Side-chain replacements in a minibinder against a CopG family protein

An isoleucine on a long target helix, met by a phenylalanine, a lysine and a histidine of the starting binder, is the most distinctive residue of this site. The target is a ribbon-helix-helix protein of the CopG family from Campylobacterales, possibly a single domain of it, and the binder has 86 residues. All structures and binding effects here are computed predictions, not experimental measurements.

Target sequence: MYDDNESDLHKISSNIHSLSKTLHEVKTLIKDKEEKLKVISKRDKKRRESLKIAQMKFVNVSTNIKAEEYTKLESRLKELKMSKSAYLKMLIESDLNIANKV

Starting binder sequence: SDEAEEQARLARKRKAQIDNLFNAAKRGHATLRRKRPHLSKAQSRRVINALKGADAVLQEVPKNPDISLEILEANLEIVESAVAAL

Here is the predicted structure of the unmutated complex.
């Protein structure tokens, strides 16, 4: 019987049966890759959230002062052996503590 | 953006499309075999050609795990359209 359609159907059926196990193995490997990528993504998301939380605990505050005030500030910082940020933080916290006692 | 999250999404989609194409080929073969006594040779050949294309792609999957999503999707559409015309 010279039926090309039947020959092709037989080949397709045979290939479908032989591919089932092989495709299962490939899908398993793809799933393993997906799971590893999810672990990496979760770790990266956690790290970004920790950085965001750290930033929320500290904020930058700035203002402009007169040049003559800055000169006096520099002299005071030299006397106290403090950085500008440490000195300003000390003053802000001291004032806020006094306000809370009232 | 998160590159690992995008690659995980693509891996999941590739796995799903391999499944979809394999299952579409299985269902298409079963449908054709059931209806074949009532189909012309031309009608049968159209579906057989779609199934041959899907078979060739599925045989490539184990050799090329990074096979194009576009190729998988195109062959899925061809099989489903050919079978739906029955």

That isoleucine is target Ile16, part of a hydrophobic stripe with Leu9, Ile12, Leu19, Leu23 and Val26. The binder lays its first two helices along this stripe, with salt bridges at the margins. Each round makes one replacement in the best design so far and is compared with that design.

The first round, Arg27Glu, leaves predicted affinity level. This position on the binder's first helix makes no lasting contact with the target as either residue, which probably explains why the charge reversal goes unnoticed. The starting design stays in place.

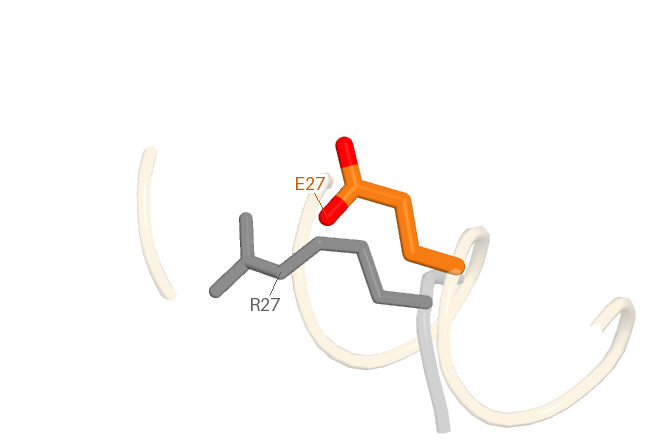
Arg27Glu, with no target residue near enough to draw; close-ups show the old side chain in gray, the new one in orange and target residues in blue. Only one of the repeated predictions is pictured each time, with dashes for its possible hydrogen bonds; only those that persist from model to model count as bonds in the text.

The computed effect of Glu5Thr on binding is neutral. Near the start of the binder's first helix, the glutamate only grazes target Ser41, whereas the threonine forms a hydrogen bond with it. Binder Lys41 also gains contact with target Tyr2. An exposed hydrogen bond may bring little because water serves its partners about as well. Threonine is not kept.

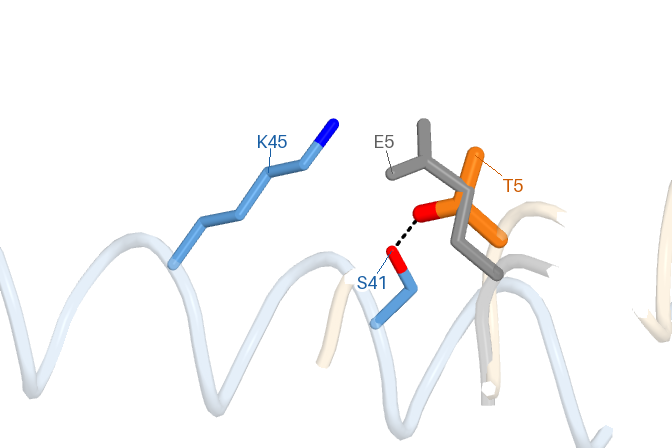
Glu5Thr with target Ser41 and Lys45.

Ser44Thr is expected to leave binding as it is. On the binder's second helix, the added methyl group turns a glancing contact with target Asn5 into a closer fit, but so little surface against a polar residue apparently matters little. Serine stays.

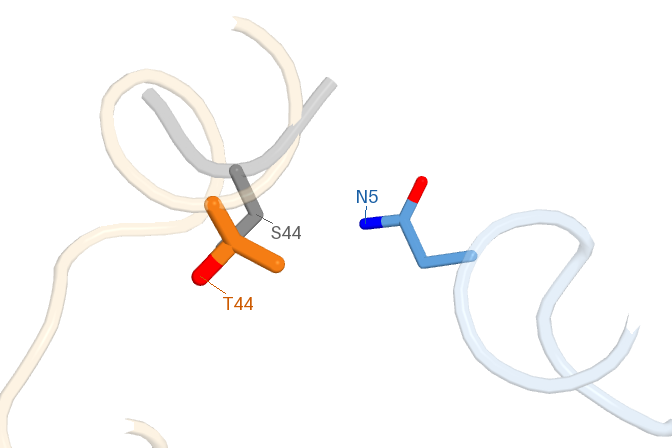
Ser44Thr with target Asn5.

What Glu5Gly does to modelled binding is strengthen it. Glycine, like the glutamate before it, only brushes target Ser41, so the contacts do not explain the gain. Loss of charge alone seems insufficient, since threonine is also uncharged and brought no benefit. The glycine variant becomes the best design so far.

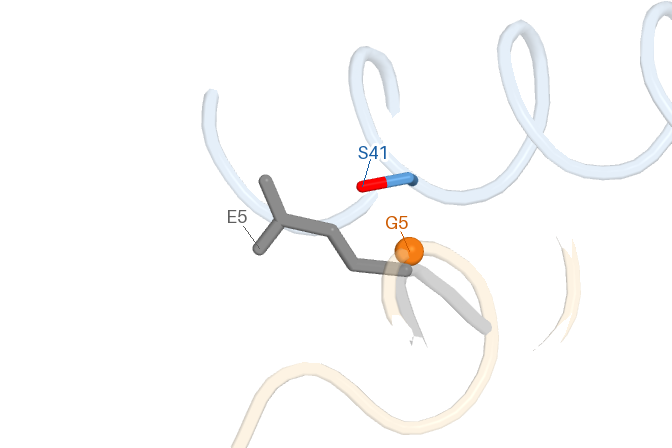
Glu5Gly with target Ser41.

The Ala25Met change seems to help predicted binding. Alanine, on the binder's first helix, scarcely reaches target Ile16, while methionine lies against both Ile16 and Leu19. Binder Phe22 and Leu58 also gain contact with target Leu19, and binder Ile18 with target Leu23. The long, flexible, nonpolar side chain probably fills a gap over the hydrophobic stripe. This appears to outweigh the loss of the salt bridge from binder Arg12 to target Glu34 and of the contact between binder Pro62 and target Thr22. Met25 is carried forward with Gly5.

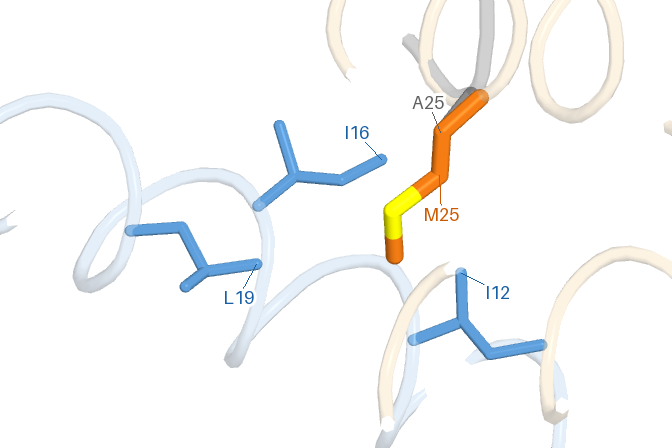
Ala25Met with target Ile12, Ile16 and Leu19.

The binder bearing Ala16Val performs like the best design so far in the predictions. Neither residue at this first-helix position holds a contact with the target, so the extra nonpolar bulk has nothing there to cover. Alanine is retained.

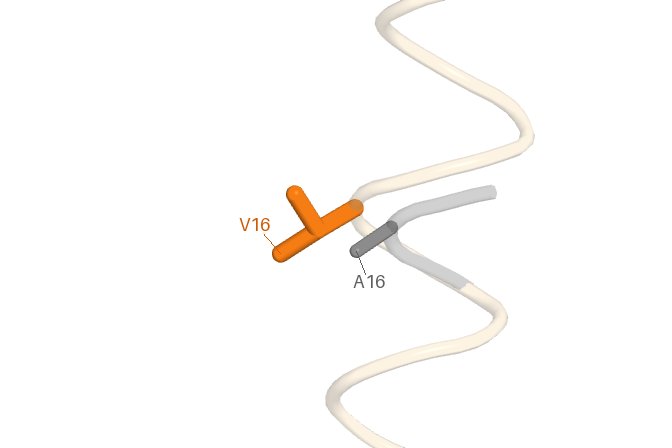
Ala16Val, with no target residue near enough to draw.

With Phe22Tyr, predicted affinity is flat. Both rings, on the binder's first helix, rest against target Ile16, Leu19, Ser20 and Leu23, and tyrosine adds a hydrogen bond to the Ile16 backbone. Binder Arg12 regains its salt bridge with target Glu34, and binder Ile18 reaches target Lys27. The hydroxyl's bond may only repay the cost of shedding water. Phenylalanine remains.

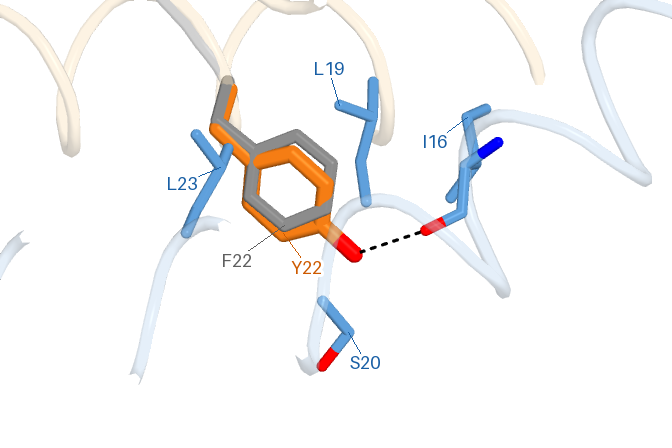
Phe22Tyr with target Ile16, Leu19, Ser20 and Leu23.

Arg36Ser is neutral for computed binding. At the end of the binder's first helix, arginine forms salt bridges with target Asp3 and Glu6 and leans on Glu6 and Leu9. Serine gives up all of this, while binder Ile18 picks up target Lys27. These charge pairs probably contribute little at a solvent-exposed edge. The replacement is set aside.

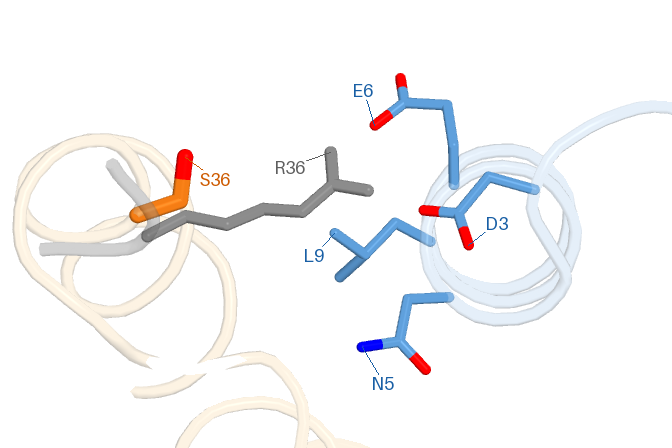
Arg36Ser with target Asp3, Asn5, Glu6 and Leu9.

Lys15Ile is expected to make no appreciable difference to binding. Lysine, on the binder's first helix, touches target Lys27, and isoleucine extends the contact to Ile30 and Lys31. Binder Arg12 again pairs with target Glu34, and binder Ile18 meets target Lys27. Removing a positive charge beside target lysines looks chemically attractive, and the contacts do not show why no gain follows. Lysine stays.

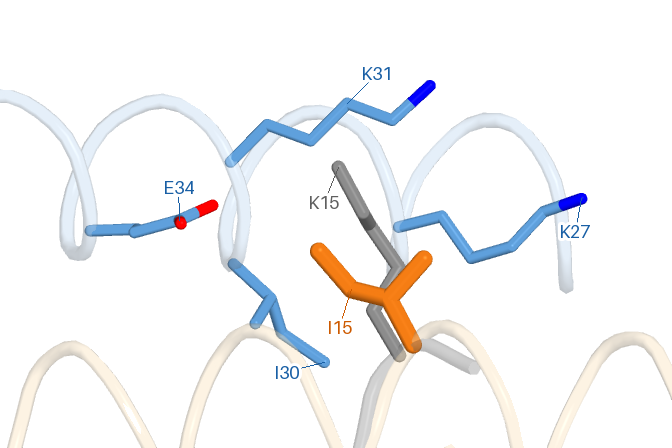
Lys15Ile with target Lys27, Ile30, Lys31 and Glu34.

What Ala74Glu does to predicted binding is leave it unchanged. The position is on the binder's third helix, and neither side chain engages the target, so the new charge presumably faces water. It is not adopted.

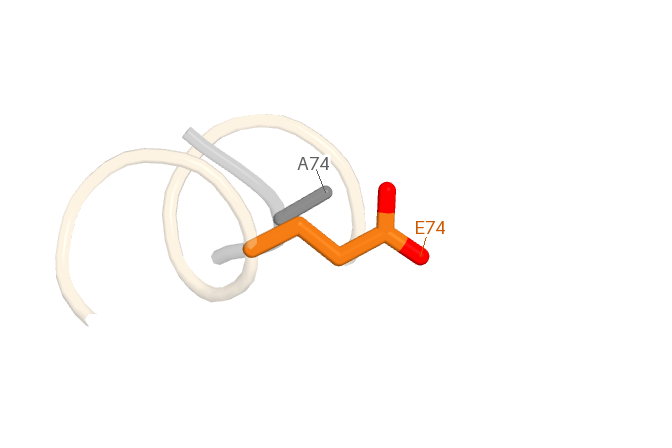
Ala74Glu, with no target residue near enough to draw.

The Leu51Met change seems to do nothing to modelled binding. Either residue reaches from the binder's second helix to target Ile12, suggesting that nonpolar side chains of this size serve equally. Binder His29 loses contact with target Ile12, and the backbone hydrogen bond between binder Lys41 and target Asn5 disappears, without evident cost. Leucine is kept.

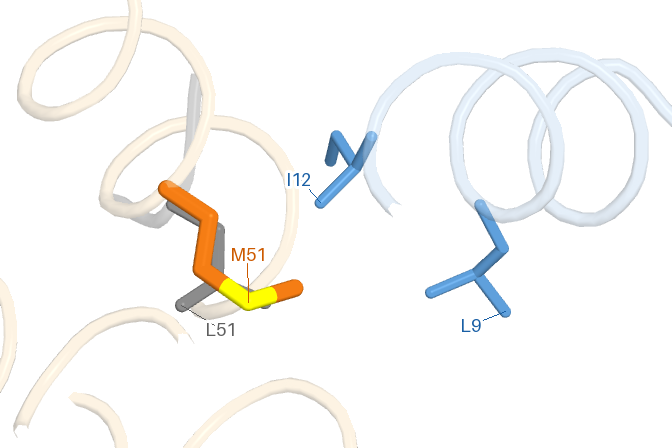
Leu51Met with target Leu9 and Ile12.

The binder bearing Ile48Trp is predicted to underperform the best design so far. Isoleucine, on the binder's second helix, nestles among target Asn5, Asp8 and Leu9. Tryptophan keeps Asp8 and reaches Ile12 but loses Asn5 and Leu9. Binder Arg45 forfeits its hydrogen bond to target Asn5 and its salt bridge with target Asp8, and the backbone bond between binder Lys41 and target Asn5 also goes. A new contact from binder Ile18 to target Lys27 does not compensate. The indole ring is probably too bulky here and disturbs the neighboring polar network. Isoleucine is retained.

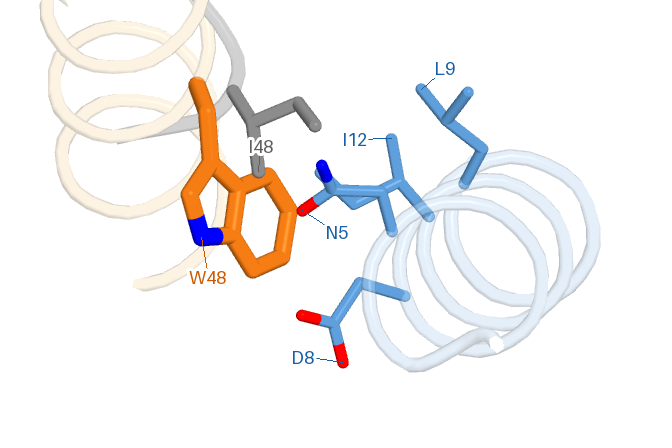
Ile48Trp with target Asn5, Asp8, Leu9 and Ile12.

For Arg36Asn, predicted affinity holds steady. Like serine, asparagine abandons the binder arginine's contacts with target Asp3, Glu6 and Leu9, and binder Ile18 again meets target Lys27. This supports the inference that these salt bridges are dispensable. The design carried forward still has arginine.

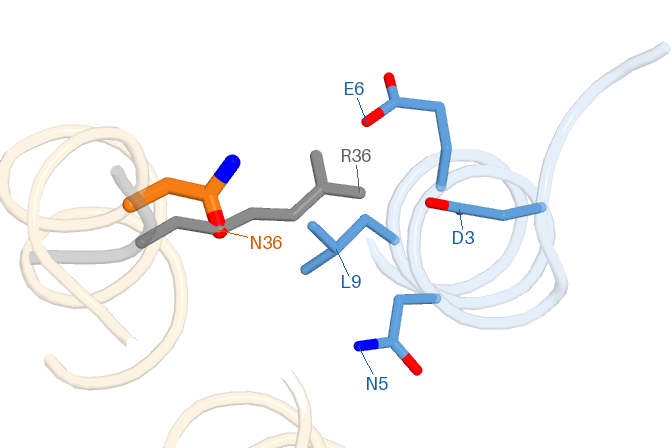
Arg36Asn with target Asp3, Asn5, Glu6 and Leu9.

Asp55Asn has a neutral computed effect on binding. Aspartate, on the binder's second helix, touches target Asn15 and forms a hydrogen bond with it. The similarly shaped asparagine keeps the contact without the bond, implying that neither the bond nor the charge is essential. Aspartate stays.

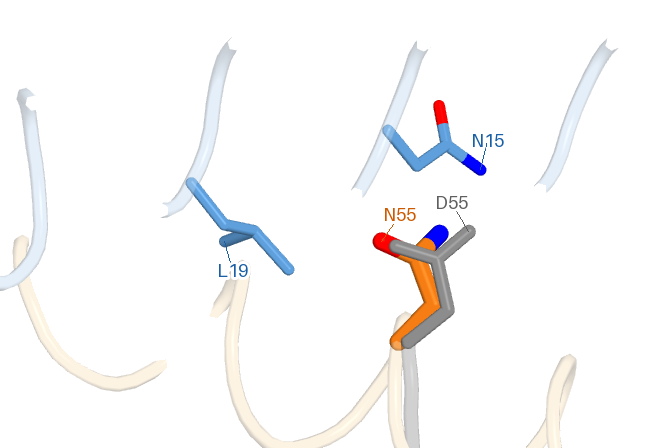
Asp55Asn with target Asn15 and Leu19.

His29Val is expected to leave binding much as it was. Histidine, on the binder's first helix, forms a hydrogen bond with the backbone of target Leu9 and lies against Ile12, Ser13 and Ile16. The smaller, nonpolar valine touches only Leu9 and Ile16. Binder Arg33 gains a hydrogen bond to target Ser13, and binder Lys52 and Ile18 reach target Ile12 and Lys27 respectively, while binder Arg36 and Ile48 lose target Leu9. Gains and losses may roughly cancel, and histidine is kept.

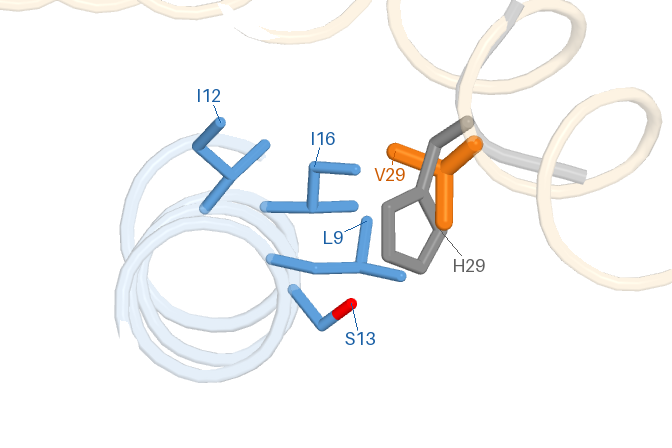
His29Val with target Leu9, Ile12, Ser13 and Ile16.

What Arg36Trp does to modelled binding is leave it about the same. Tryptophan trades the salt bridges with target Asp3 and Glu6 for ring contacts with Asn5, Glu6 and Leu9. Binder Arg33 gains target Leu9 as binder Ile48 loses it. Charged, small polar and aromatic residues all fare alike at binder position 36, which suggests a permissive rim with room for bulk. Arginine remains.

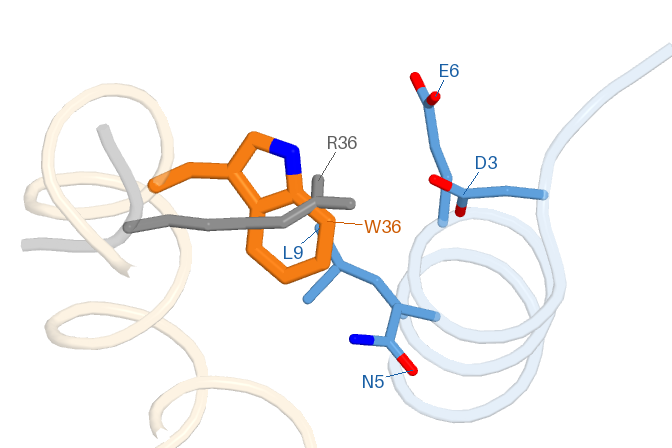
Arg36Trp with target Asp3, Asn5, Glu6 and Leu9.

The Leu32Tyr change seems to have little effect on predicted binding. Both side chains, late in the binder's first helix, cover target Leu9. With tyrosine, binder His29 and Arg33 also lean on that leucine, while binder Arg36 loses its salt bridge with target Asp3 and its close packing against Glu6 and Leu9. The ring appears to redistribute contacts without improving them, and it is not carried forward.

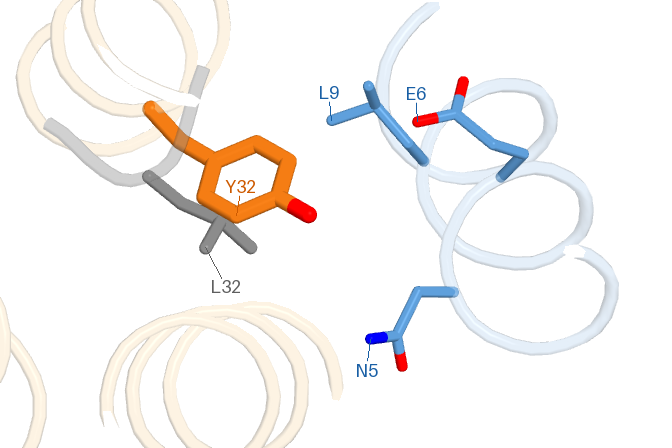
Leu32Tyr with target Asn5, Glu6 and Leu9.

The best design overall is Glu5Gly + Ala25Met. It is predicted to bind far better than the starting design, and its interface is modelled with confidence.

Final binder sequence: SDEAGEQARLARKRKAQIDNLFNAMKRGHATLRRKRPHLSKAQSRRVINALKGADAVLQEVPKNPDISLEILEANLEIVESAVAAL

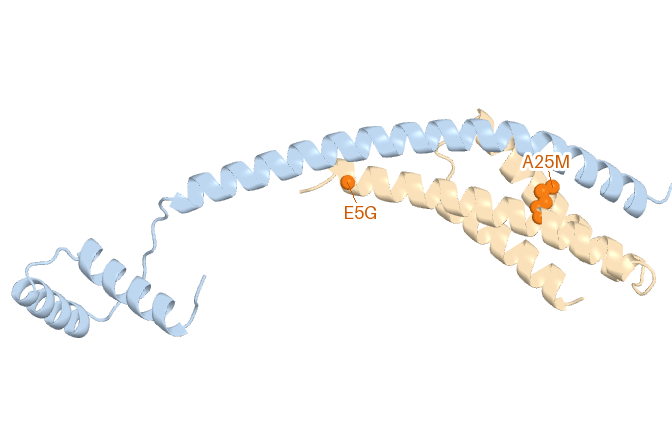
The final complex, with the target in pale blue, the binder in pale orange and the side chains that differ from the start as orange spheres.

The predictions favor a binder that covers the target's hydrophobic stripe with well-fitted nonpolar side chains. At the center, binder position 25 does better with methionine than alanine against target Ile16 and Leu19, beside an aromatic ring at binder position 22, either phenylalanine or tyrosine. Binder Ile18, Leu58, Val61 and Pro62, none of them varied, extend the cover over target Leu23 and Val26. Toward the other end, binder position 51 accepts leucine or methionine against target Ile12, and position 32 accepts leucine or tyrosine against target Leu9. Binder position 48 favors the compact isoleucine, which leaves binder Arg45 paired with target Asn5 and Asp8. Glycine is preferred at binder position 5, for reasons the contacts leave open.

The predictions argue against tryptophan-sized bulk at binder position 48. They also give little reason to pursue individual polar bonds, since adding one at binder position 5 or 22, or removing those at 36 or 55, hardly changes computed binding. Replacements at binder positions 16, 27 and 74, which do not engage the target, bring no predicted benefit.